Reshaping an antibody interface against toxin HicA

The target, toxin HicA: MSRKPPVLKARELMAVLNKLGFRAIRQKGSHVFFQHGDGRSTLVPVHGGEDIGRGLLRQILREIQISPEDFTDLL

The starting antibody Fv: VH: EVQLVQSGAEVKKPGESLKISCKGSGYNFTRDDIGWVRQMPGKGLEWMGIIAPYDSDTRYSPSFQGQVTISADKSITTAYLQWSSLKASDTAMYYCARWNVFTGYDYWGQGTLVTVSS VL: DIVMTQTPLSSPVTLGQPASISCRSSQSLLDEYGNNYLSWLQQRPGQPPRLLIYDASTRASGVPDRFSGSGAGTDFTLKISRVEAEDVGVYYCMQDDIYPFTFGGGTKVEIK

Predicted starting complex, target first:
């Protein structure tokens, strides 16, 4: 049993990335590479029907330069 | 704007049942969790437990496991805290709060005062 | 369970002077990405708690910049650079890294 709070499914994160103008441009194994026309990019793991943990989610938001508040508004 | 509105104050006798409510508005109720926090008169904050309204996944503090029931009805954006048999020691202020994965407990209800006395 | 220990219990402060509140967790709240799962809450007399700081140092929306949080891992500090009359109340640290979530015992800030 995980004592850590669950967060987000990969598909939910990817939907927000699409709304922000990121596009999936390549998948290698269990990871999808997203890129914006302005050069910002990030990597989303999609393996195992998984939740994206809080720490990784925060790192992805930092890489795409979106505040938690703006991200939450798009969910 | 995000709001959590709790049901009104309660005056009860030991042995009675009680269900208090917390209605959320201004956000997608199923995206964030609802926690319940007790504050006994003159004391600090005690975490009671949390529910994810999406699937009703519920976690309790060991101190409250078996003592209360936390539930939610997502169709009316409402979470609940309930006792089957109140004790005088349940006299306290009870807060609900929205737990957001980024910001933690970022919005709080106004509190529900529960008084249990003979 | 993670035990959160706050000091001092009471902090009487002259208006306009700084206040500093310490919180220590019984285990590290730091993850491999540099996040600290530590929040600071303010409870004014007769009011519900209010979020001040999350992720140890990030101010919540609408919180004045005289409030600052610092620290990492197991040792955290909340500072009020110049205490105002409206800052009277009880301040709590809280961890939300693992269940059960736990609060510190609280620090009462009051004007002397």
């Amino acid at each position: 049993m995980s004592r850590k709070p669950p967060v987000l499914k990969a598909r939910e994160l990817m939907a927000v990335l699409n709304k922000l103008g990121f596009r999936a441009i390549r998948q290698k194994g269990s990871h999808v590479f997203f890129q914006h026309g302005d050069g910002r990019s990030t990597l989303v793991p999609v393996h195992g029907g998984e939740d994206i943990g809080r720490g990784l989610l925060r790192q992805i938001l930092r890489e795409i330069q979106i505040s938690p508040e703006d991200f939450t508004d798009l969910l | 704007e995000v709001q959590l509105v709790q049901s009104g104050a309660e005056v009860k006798k030991p042995g009675e049942s009680l269900k208090i409510s917390c209605k959320g508005s201004g956000y997608n109720f199923t995206r964030d969790d609802i926690g319940w926090v007790r504050q006994m008169p003159g004391k600090g904050l005690e975490w009671m437990g949390i529910i994810a309204p999406y699937d009703s996944d519920t976690r309790y503090s060991p101190s409250f496991q078996g003592q209360v029931t936390i539930s939610a009805d997502k169709s009316i954006t409402t979470a609940y805290l309930q006792w089957s048999s109140l004790k005088a020691s349940d006299t306290a202020m009870y807060y609900c709060a929205r737990w957001n994965v980024f910001t933690g407990y970022d919005y709080w209800g106004q509190g529900t005062l529960v008084t249990v006395s003979s | 369970d993670i035990v959160m220990t706050q000091t001092p219990l009471s902090s009487p402060v002259t208006l306009g002077q700084p206040a500093s509140i310490s919180c220590r967790s019984s285990q590290s709240l730091l993850d491999e990405y540099g996040n600290n799962y530590l929040s600071w809450l303010q409870q004014r007399p007769g009011q519900p708690p209010r979020l001040l700081i999350y992720d140890a140092s990030t101010r919540a929306s609408g919180v004045p910049d005289r409030f600052s949080g610092s620290g990492a891992g197991t040792d955290f500090t909340l500072k009020i650079s110049r205490v105002e009359a409206e800052d009277v109340g009880v301040y709590y640290c809280m961890q939300d890294d693992i269940y059960p979530f736990t609060f510190g015992g609280g620090t009462k800030v009051e004007i002397k």

The site on HicA combines an N-terminal loop, Met1 to Val7, with helical stretches around Arg54 to Leu61 and Pro68 to Asp73, plus Glu12 and Leu75. All structures and outcomes here are computed, not measured. Numbering runs sequentially along each chain, and each mutant is compared with the best design so far, called the reference. The first reference is the starting Fv, which has no reliable predicted placement on HicA.

1. What happens on changing light-chain tyrosine 33 to asparagine and aspartate 97 to phenylalanine? Result: the mutant scores below the reference. The changes remove a ring from CDR-L1 and a charge from CDR-L3, but neither design is placed reliably, so contacts cannot explain the drop.

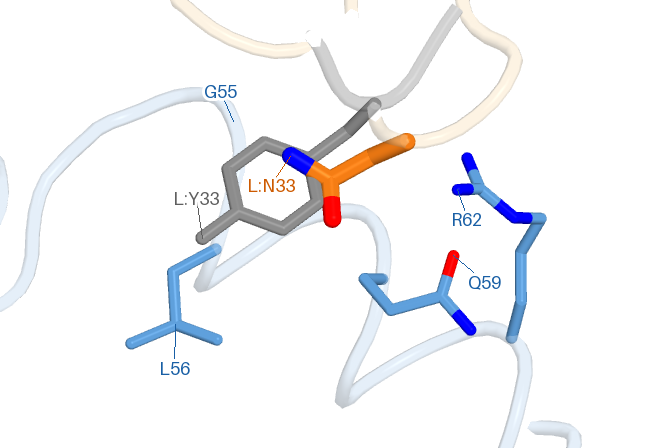
Light-chain tyrosine 33 (gray) to asparagine (orange), with HicA Gly55, Leu56, Gln59 and Arg62 in blue. Each close-up shows one of several predicted models, with close polar atoms joined by dashes; the discussion ignores those that don't recur across predictions.

2. What about heavy-chain aspartate 32 to asparagine, alanine 52 to tyrosine and phenylalanine 102 to glutamine? Result: this scores far above the reference, and all three changes carry forward. A defined interface appears. In CDR-H1, Asn32 rests against HicA Thr72; in CDR-H2, Tyr52 grazes HicA Val7; in CDR-H3, Gln102 meets HicA Pro68 and hydrogen-bonds through its backbone to Arg58. No single change can take the credit.

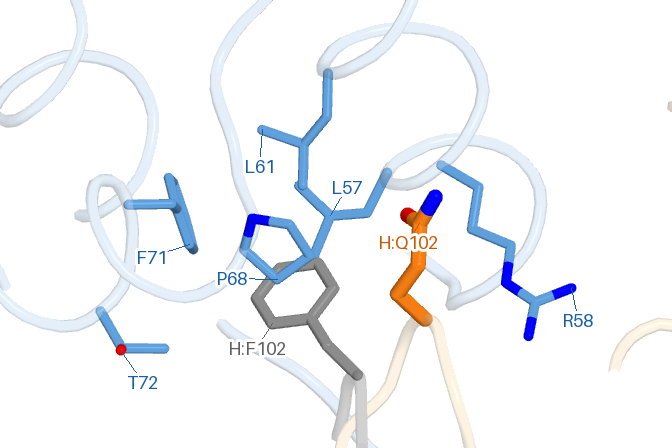
Heavy-chain phenylalanine 102 to glutamine, with HicA Arg58, Pro68 and Thr72.

3. How do heavy-chain tyrosine 27 to leucine and asparagine 100 to serine fare with light-chain tyrosine 99 to phenylalanine? Result: they score below the reference. Ser100 gains a hydrogen bond to HicA Thr72, and Phe99 covers more of the target's N-terminal loop. However, the antibody shifts: heavy-chain Asn28 leaves Thr72, and heavy-chain Arg98 loses its salt bridge to HicA Glu69. Those losses may outweigh the gains.

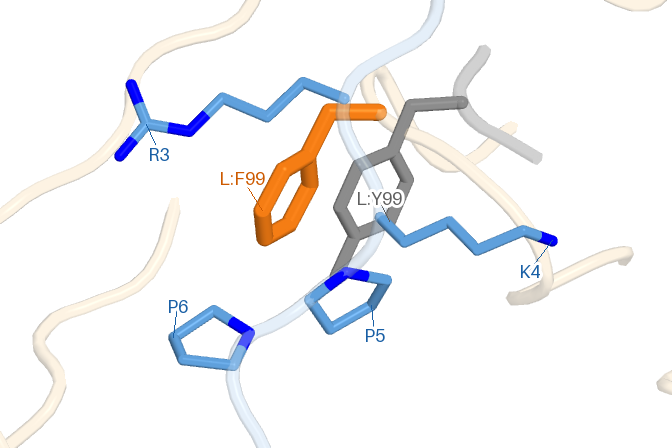
Light-chain tyrosine 99 to phenylalanine, with HicA Arg3 through Pro6.

4. What comes of light-chain tyrosine 37 to glutamine and phenylalanine 101 to tyrosine? Result: the pair scores far below the reference. Tyr37, in CDR-L1, lies against HicA Arg54 and Arg58 and hydrogen-bonds to the Gly55 backbone, while Phe101, in CDR-L3, sits on HicA Pro5. With both replaced, the antibody's placement becomes uncertain.

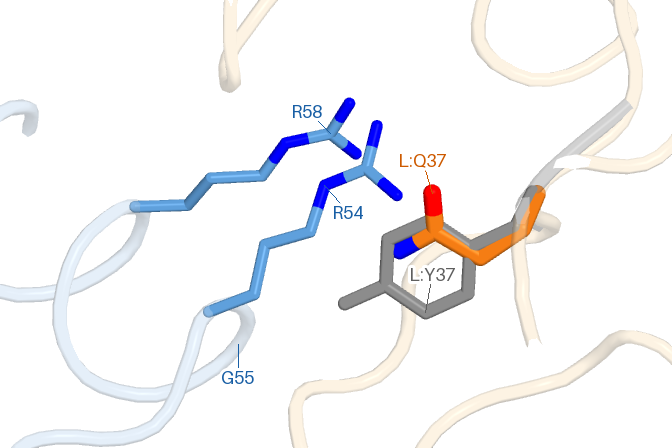
Light-chain tyrosine 37 to glutamine, overlaid on the reference pose with HicA Arg54, Gly55 and Arg58.

5. What does light-chain tyrosine 33 to phenylalanine do? Result: it scores far below the reference. The tyrosine covers HicA Gly55, Leu56 and Gln59. Phenylalanine keeps the ring, yet no dependable complex emerges. This suggests that the hydroxyl matters, though the contacts do not show why.

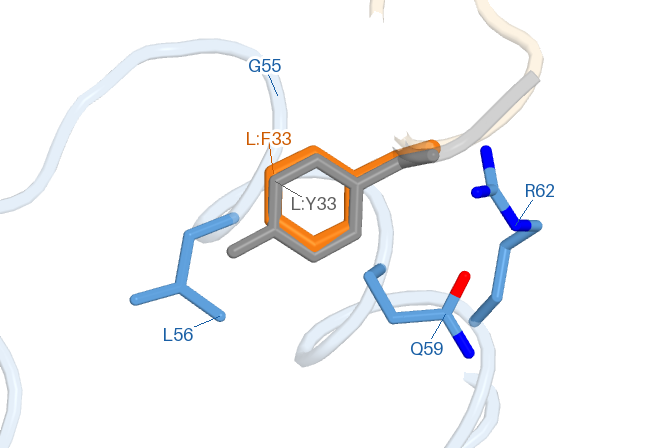
Light-chain tyrosine 33 to phenylalanine, with HicA Gly55, Leu56, Gln59 and Arg62.

6. And heavy-chain arginine 31 to asparagine with glutamine 102 to valine? Result: this mutant scores far below the reference. Arg31 forms a salt bridge with HicA Glu12 and leans on Leu75, while Gln102 engages HicA Arg58 and Pro68. The mutant has no settled position. Losing the charge pair could be responsible, as could putting a branched side chain into CDR-H3.

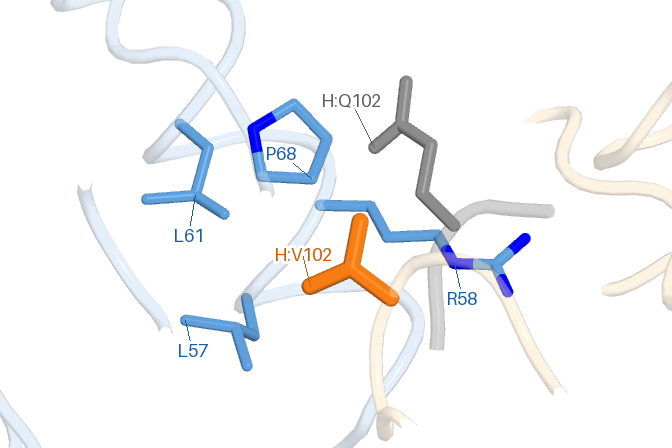
Heavy-chain glutamine 102 to valine, with HicA Leu57, Arg58, Leu61 and Pro68.

7. How does light-chain tyrosine 33 to aspartate compare? Result: it scores far below the reference, with no trustworthy placement. A short, charged side chain is probably a poor substitute for a broad ring over HicA Gly55 and Leu56.

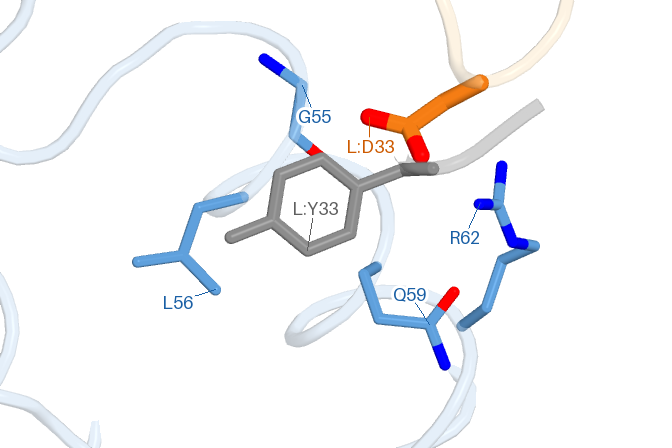
Light-chain tyrosine 33 to aspartate, with HicA Gly55, Leu56 and Gln59.

8. What about light-chain tyrosine 37 to glutamine alone? Result: the mutant scores far below the reference. This half of mutant 4 is enough to leave the complex undefined. Glutamine can form hydrogen bonds, but likely cannot match the ring's reach or its flat surface against HicA Arg54 and Arg58.

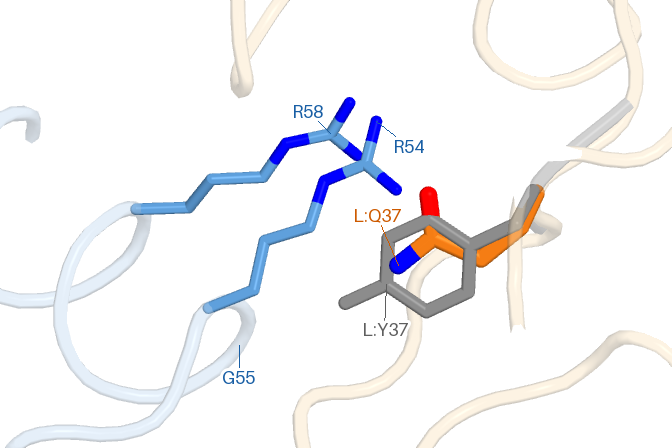
Light-chain tyrosine 37 to glutamine, overlaid on the reference pose with HicA Arg54, Gly55 and Arg58.

9. What follows from light-chain tyrosine 33 to isoleucine? Result: it scores far below the reference. The tyrosine's contacts with HicA Gly55, Leu56 and Gln59 give way to an uncertain interface. Hydrophobic character alone seems insufficient here.

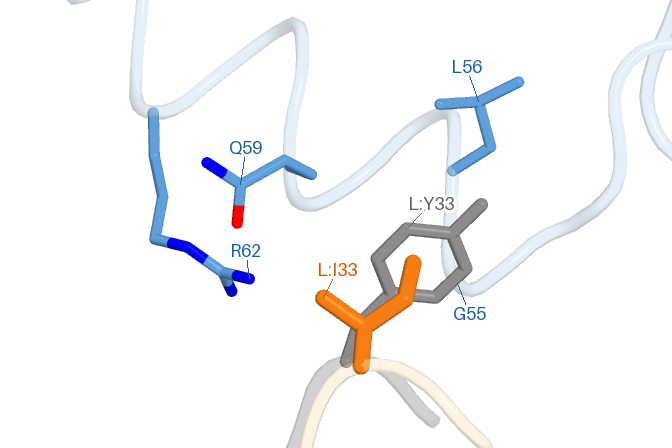
Light-chain tyrosine 33 to isoleucine, overlaid on the reference pose with HicA Gly55, Leu56 and Gln59.

10. How does heavy-chain valine 101 to glutamate fare? Result: it scores far below the reference and cannot be placed reliably. This CDR-H3 valine nestles against HicA Val7, Arg54 and Leu57, with backbone hydrogen bonds to Arg54 and Arg58. Despite the nearby arginines, burying a charge beside nonpolar residues is probably too costly.

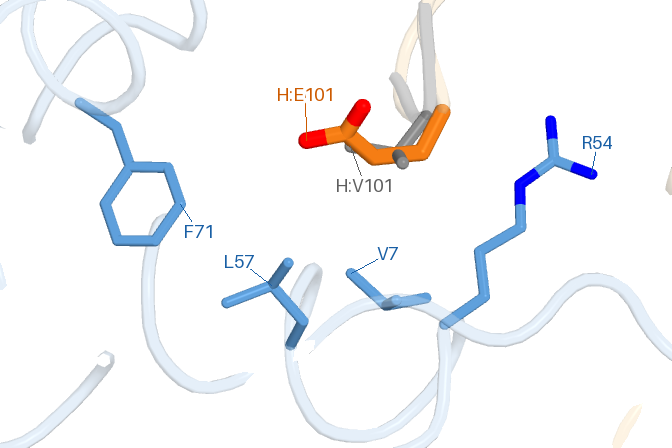
Heavy-chain valine 101 to glutamate, overlaid on the reference pose with HicA Val7, Arg54 and Leu57.

11. What does light-chain aspartate 97 to glutamine do? Result: the mutant scores below the reference. Aspartate forms a salt bridge with HicA Lys4, whereas neutral glutamine only brushes Lys4, Pro5 and Arg54. The missing charge pair is a likely cause, though heavy-chain Val101 also loses its backbone hydrogen bond to HicA Arg58.

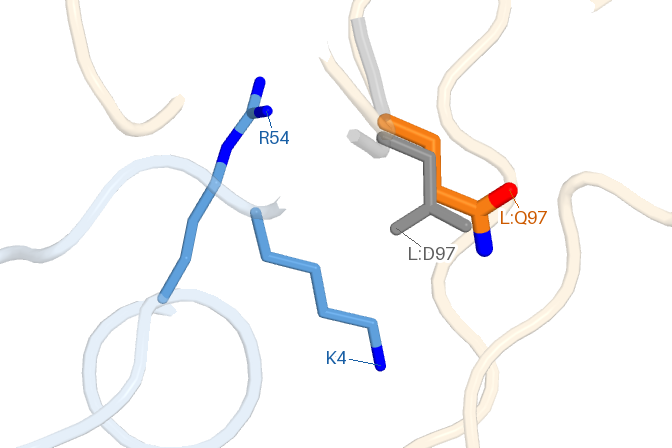
Light-chain aspartate 97 to glutamine, with HicA Lys4 and Arg54.

12. And heavy-chain aspartate 33 to leucine? Result: it scores above the reference and is kept. The CDR-H1 aspartate makes no lasting contact, but leucine reaches HicA Pro6, whose nonpolar ring plausibly suits it. Heavy-chain Tyr52 also settles on Pro6, and heavy-chain Arg59 picks up HicA Met1 and the Ser2 backbone. In exchange, heavy-chain Val101 loses its contact with HicA Val7 and its hydrogen bond to Arg58.

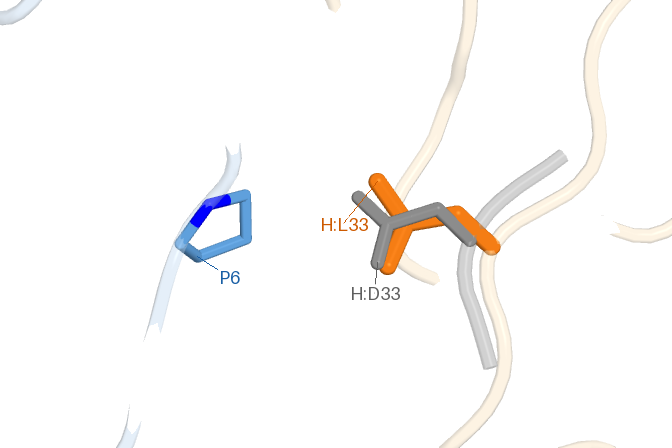
Heavy-chain aspartate 33 to leucine, with HicA Pro6.

13. What about light-chain tyrosine 33 to alanine and tyrosine 54 to leucine? Result: together they score far below the reference, leaving the placement unclear. Tyr33 covers HicA Gly55 and Leu56, while framework Tyr54 only skims HicA Arg58. Earlier mutants make position 33 the likelier cause, but this pair cannot separate the two.

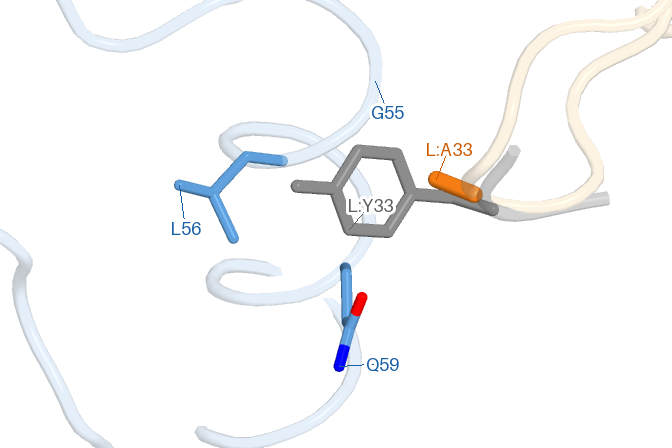
Light-chain tyrosine 33 to alanine, overlaid on the reference pose with HicA Gly55, Leu56 and Gln59.

14. What comes of heavy-chain valine 101 to phenylalanine with light-chain asparagine 35 to isoleucine? Result: the mutant scores above the reference and replaces it. Valine touches HicA Arg54 and Leu57; phenylalanine spans Val7, Leu57, Arg58, Leu61 and Pro68, retaining the backbone hydrogen bond to Arg54. Ile35 stays against HicA Arg58 but gives up asparagine's hydrogen bond to Arg62, and heavy-chain Gln102 loses one to Arg58. Fuller hydrophobic packing may repay those losses, although neither change is tested alone.

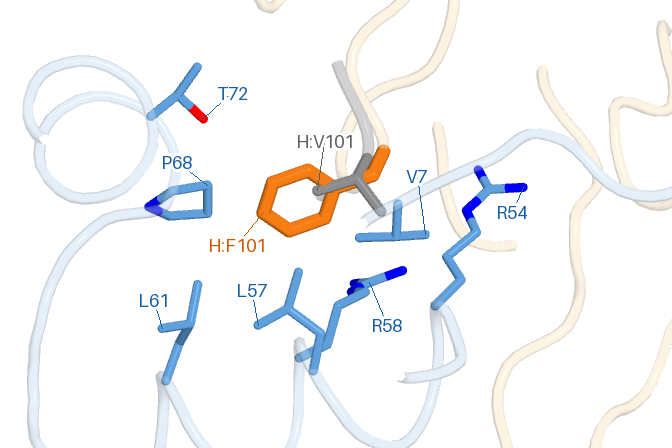
Heavy-chain valine 101 to phenylalanine, with HicA Val7, Leu57, Leu61 and Pro68.

15. How do heavy-chain tyrosine 27 to alanine and leucine 33 to phenylalanine fare with light-chain aspartate 96 to tyrosine? Result: they score far below the reference, with no dependable complex. In the reference, Tyr27 grazes HicA Glu69, Leu33 meets HicA Pro6, and Asp96 holds HicA Arg54 by a salt bridge and a backbone hydrogen bond. Removing that charge or crowding Pro6 could explain the fall.

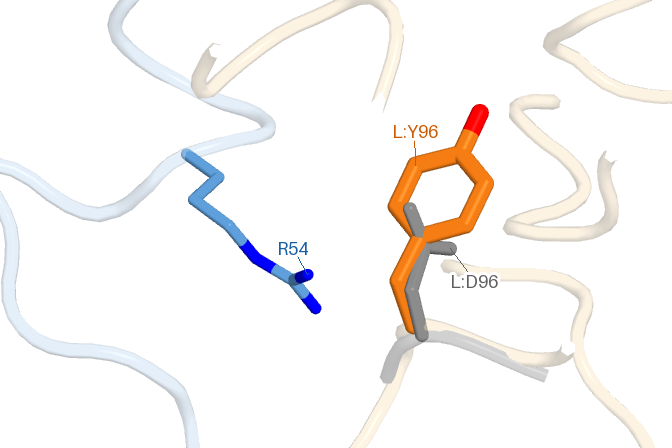
Light-chain aspartate 96 to tyrosine, with HicA Arg54.

16. What does light-chain tyrosine 33 to phenylalanine do in the current reference? Result: it again scores far below. This time phenylalanine lies against HicA Gly55, Leu56 and Gln59, just as tyrosine does. The hydroxyl appears important for a reason these contacts do not reveal.

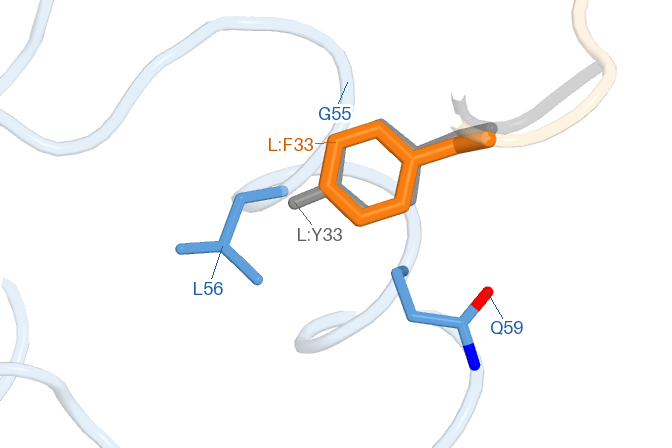
Light-chain tyrosine 33 to phenylalanine, with HicA Gly55, Leu56 and Gln59.

17. What about heavy-chain tryptophan 99 to isoleucine and glutamine 102 to methionine? Result: the pair scores far below the reference. Tryptophan bridges HicA Pro5 and Arg54, while isoleucine makes no consistent contact. Met102 stays against HicA Arg58 and Pro68, adding a backbone hydrogen bond to Arg58. Heavy-chain Leu33 and Tyr52 leave HicA Pro6, and HicA Arg54 trades its hydrogen bond with the heavy-chain Phe101 backbone for one with that of light-chain Asp97. The large ring may support its neighbors, though methionine could share the blame.

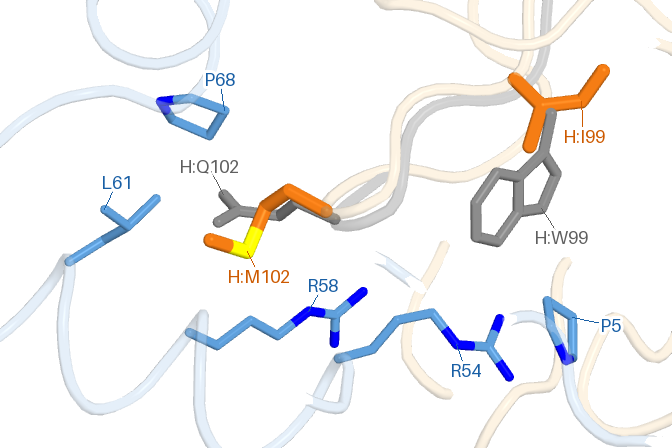
Heavy-chain tryptophan 99 to isoleucine and glutamine 102 to methionine, with HicA Pro5, Arg54, Arg58 and Pro68.

18. What follows from heavy-chain tyrosine 54 to aspartate with light-chain tyrosine 54 to tryptophan and aspartate 97 to tyrosine? Result: this scores far below the reference. The first two changes drop faint contacts with HicA Glu12 and Arg58, respectively. Tyr97 touches HicA Lys4 but cannot form the salt bridge, and heavy-chain Arg98 loses its own to HicA Glu69. Heavy-chain Gln102 gains a backbone hydrogen bond to Arg58, probably too little to offset two charge pairs.

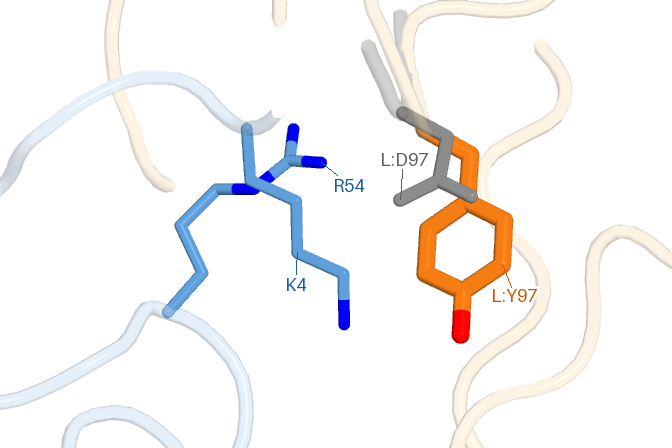
Light-chain aspartate 97 to tyrosine, with HicA Lys4 and Arg54.

The best design overall is mutant 14, which includes the changes from mutants 2 and 12. It scores far above the start and has a confidently predicted interface.

Its sequence: VH: EVQLVQSGAEVKKPGESLKISCKGSGYNFTRNLIGWVRQMPGKGLEWMGIIYPYDSDTRYSPSFQGQVTISADKSITTAYLQWSSLKASDTAMYYCARWNFQTGYDYWGQGTLVTVSS VL: DIVMTQTPLSSPVTLGQPASISCRSSQSLLDEYGINYLSWLQQRPGQPPRLLIYDASTRASGVPDRFSGSGAGTDFTLKISRVEAEDVGVYYCMQDDIYPFTFGGGTKVEIK

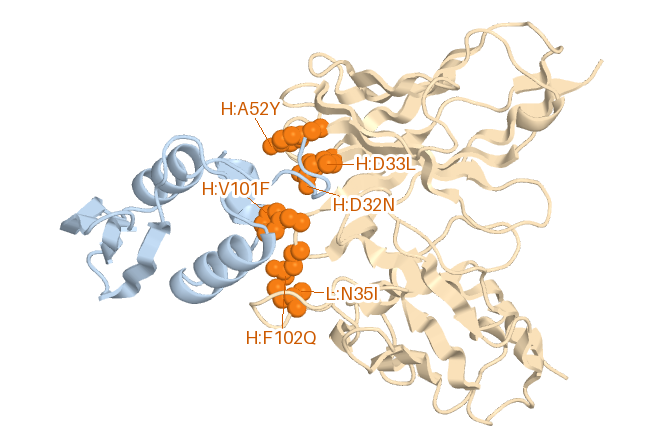
The final complex, with HicA pale blue, the antibody pale orange and side chains that differ from the start as orange spheres.

So what does HicA want from a binder? The predictions favor a nonpolar center: heavy-chain Phe101 against the target patch of Val7, Leu57, Leu61 and Pro68, heavy-chain Leu33 and Tyr52 on HicA Pro6, and heavy-chain Trp99 with light-chain Tyr99 and Phe101 around HicA Pro5. Along the target's Arg54 helix, they favor tyrosines at light-chain 33 and 37, both supported by single changes.

Around that center, the modelled interface pairs opposite charges. Light-chain Asp1, Asp55, Asp96 and Asp97 meet HicA Arg3, Arg58, Arg54 and Lys4, respectively, while heavy-chain Arg31 and Arg98 meet HicA Glu12 and Glu69. The predictions argue against acidic residues at heavy-chain 33 or 101, against giving up salt bridges, and against replacing light-chain Tyr33, even with phenylalanine.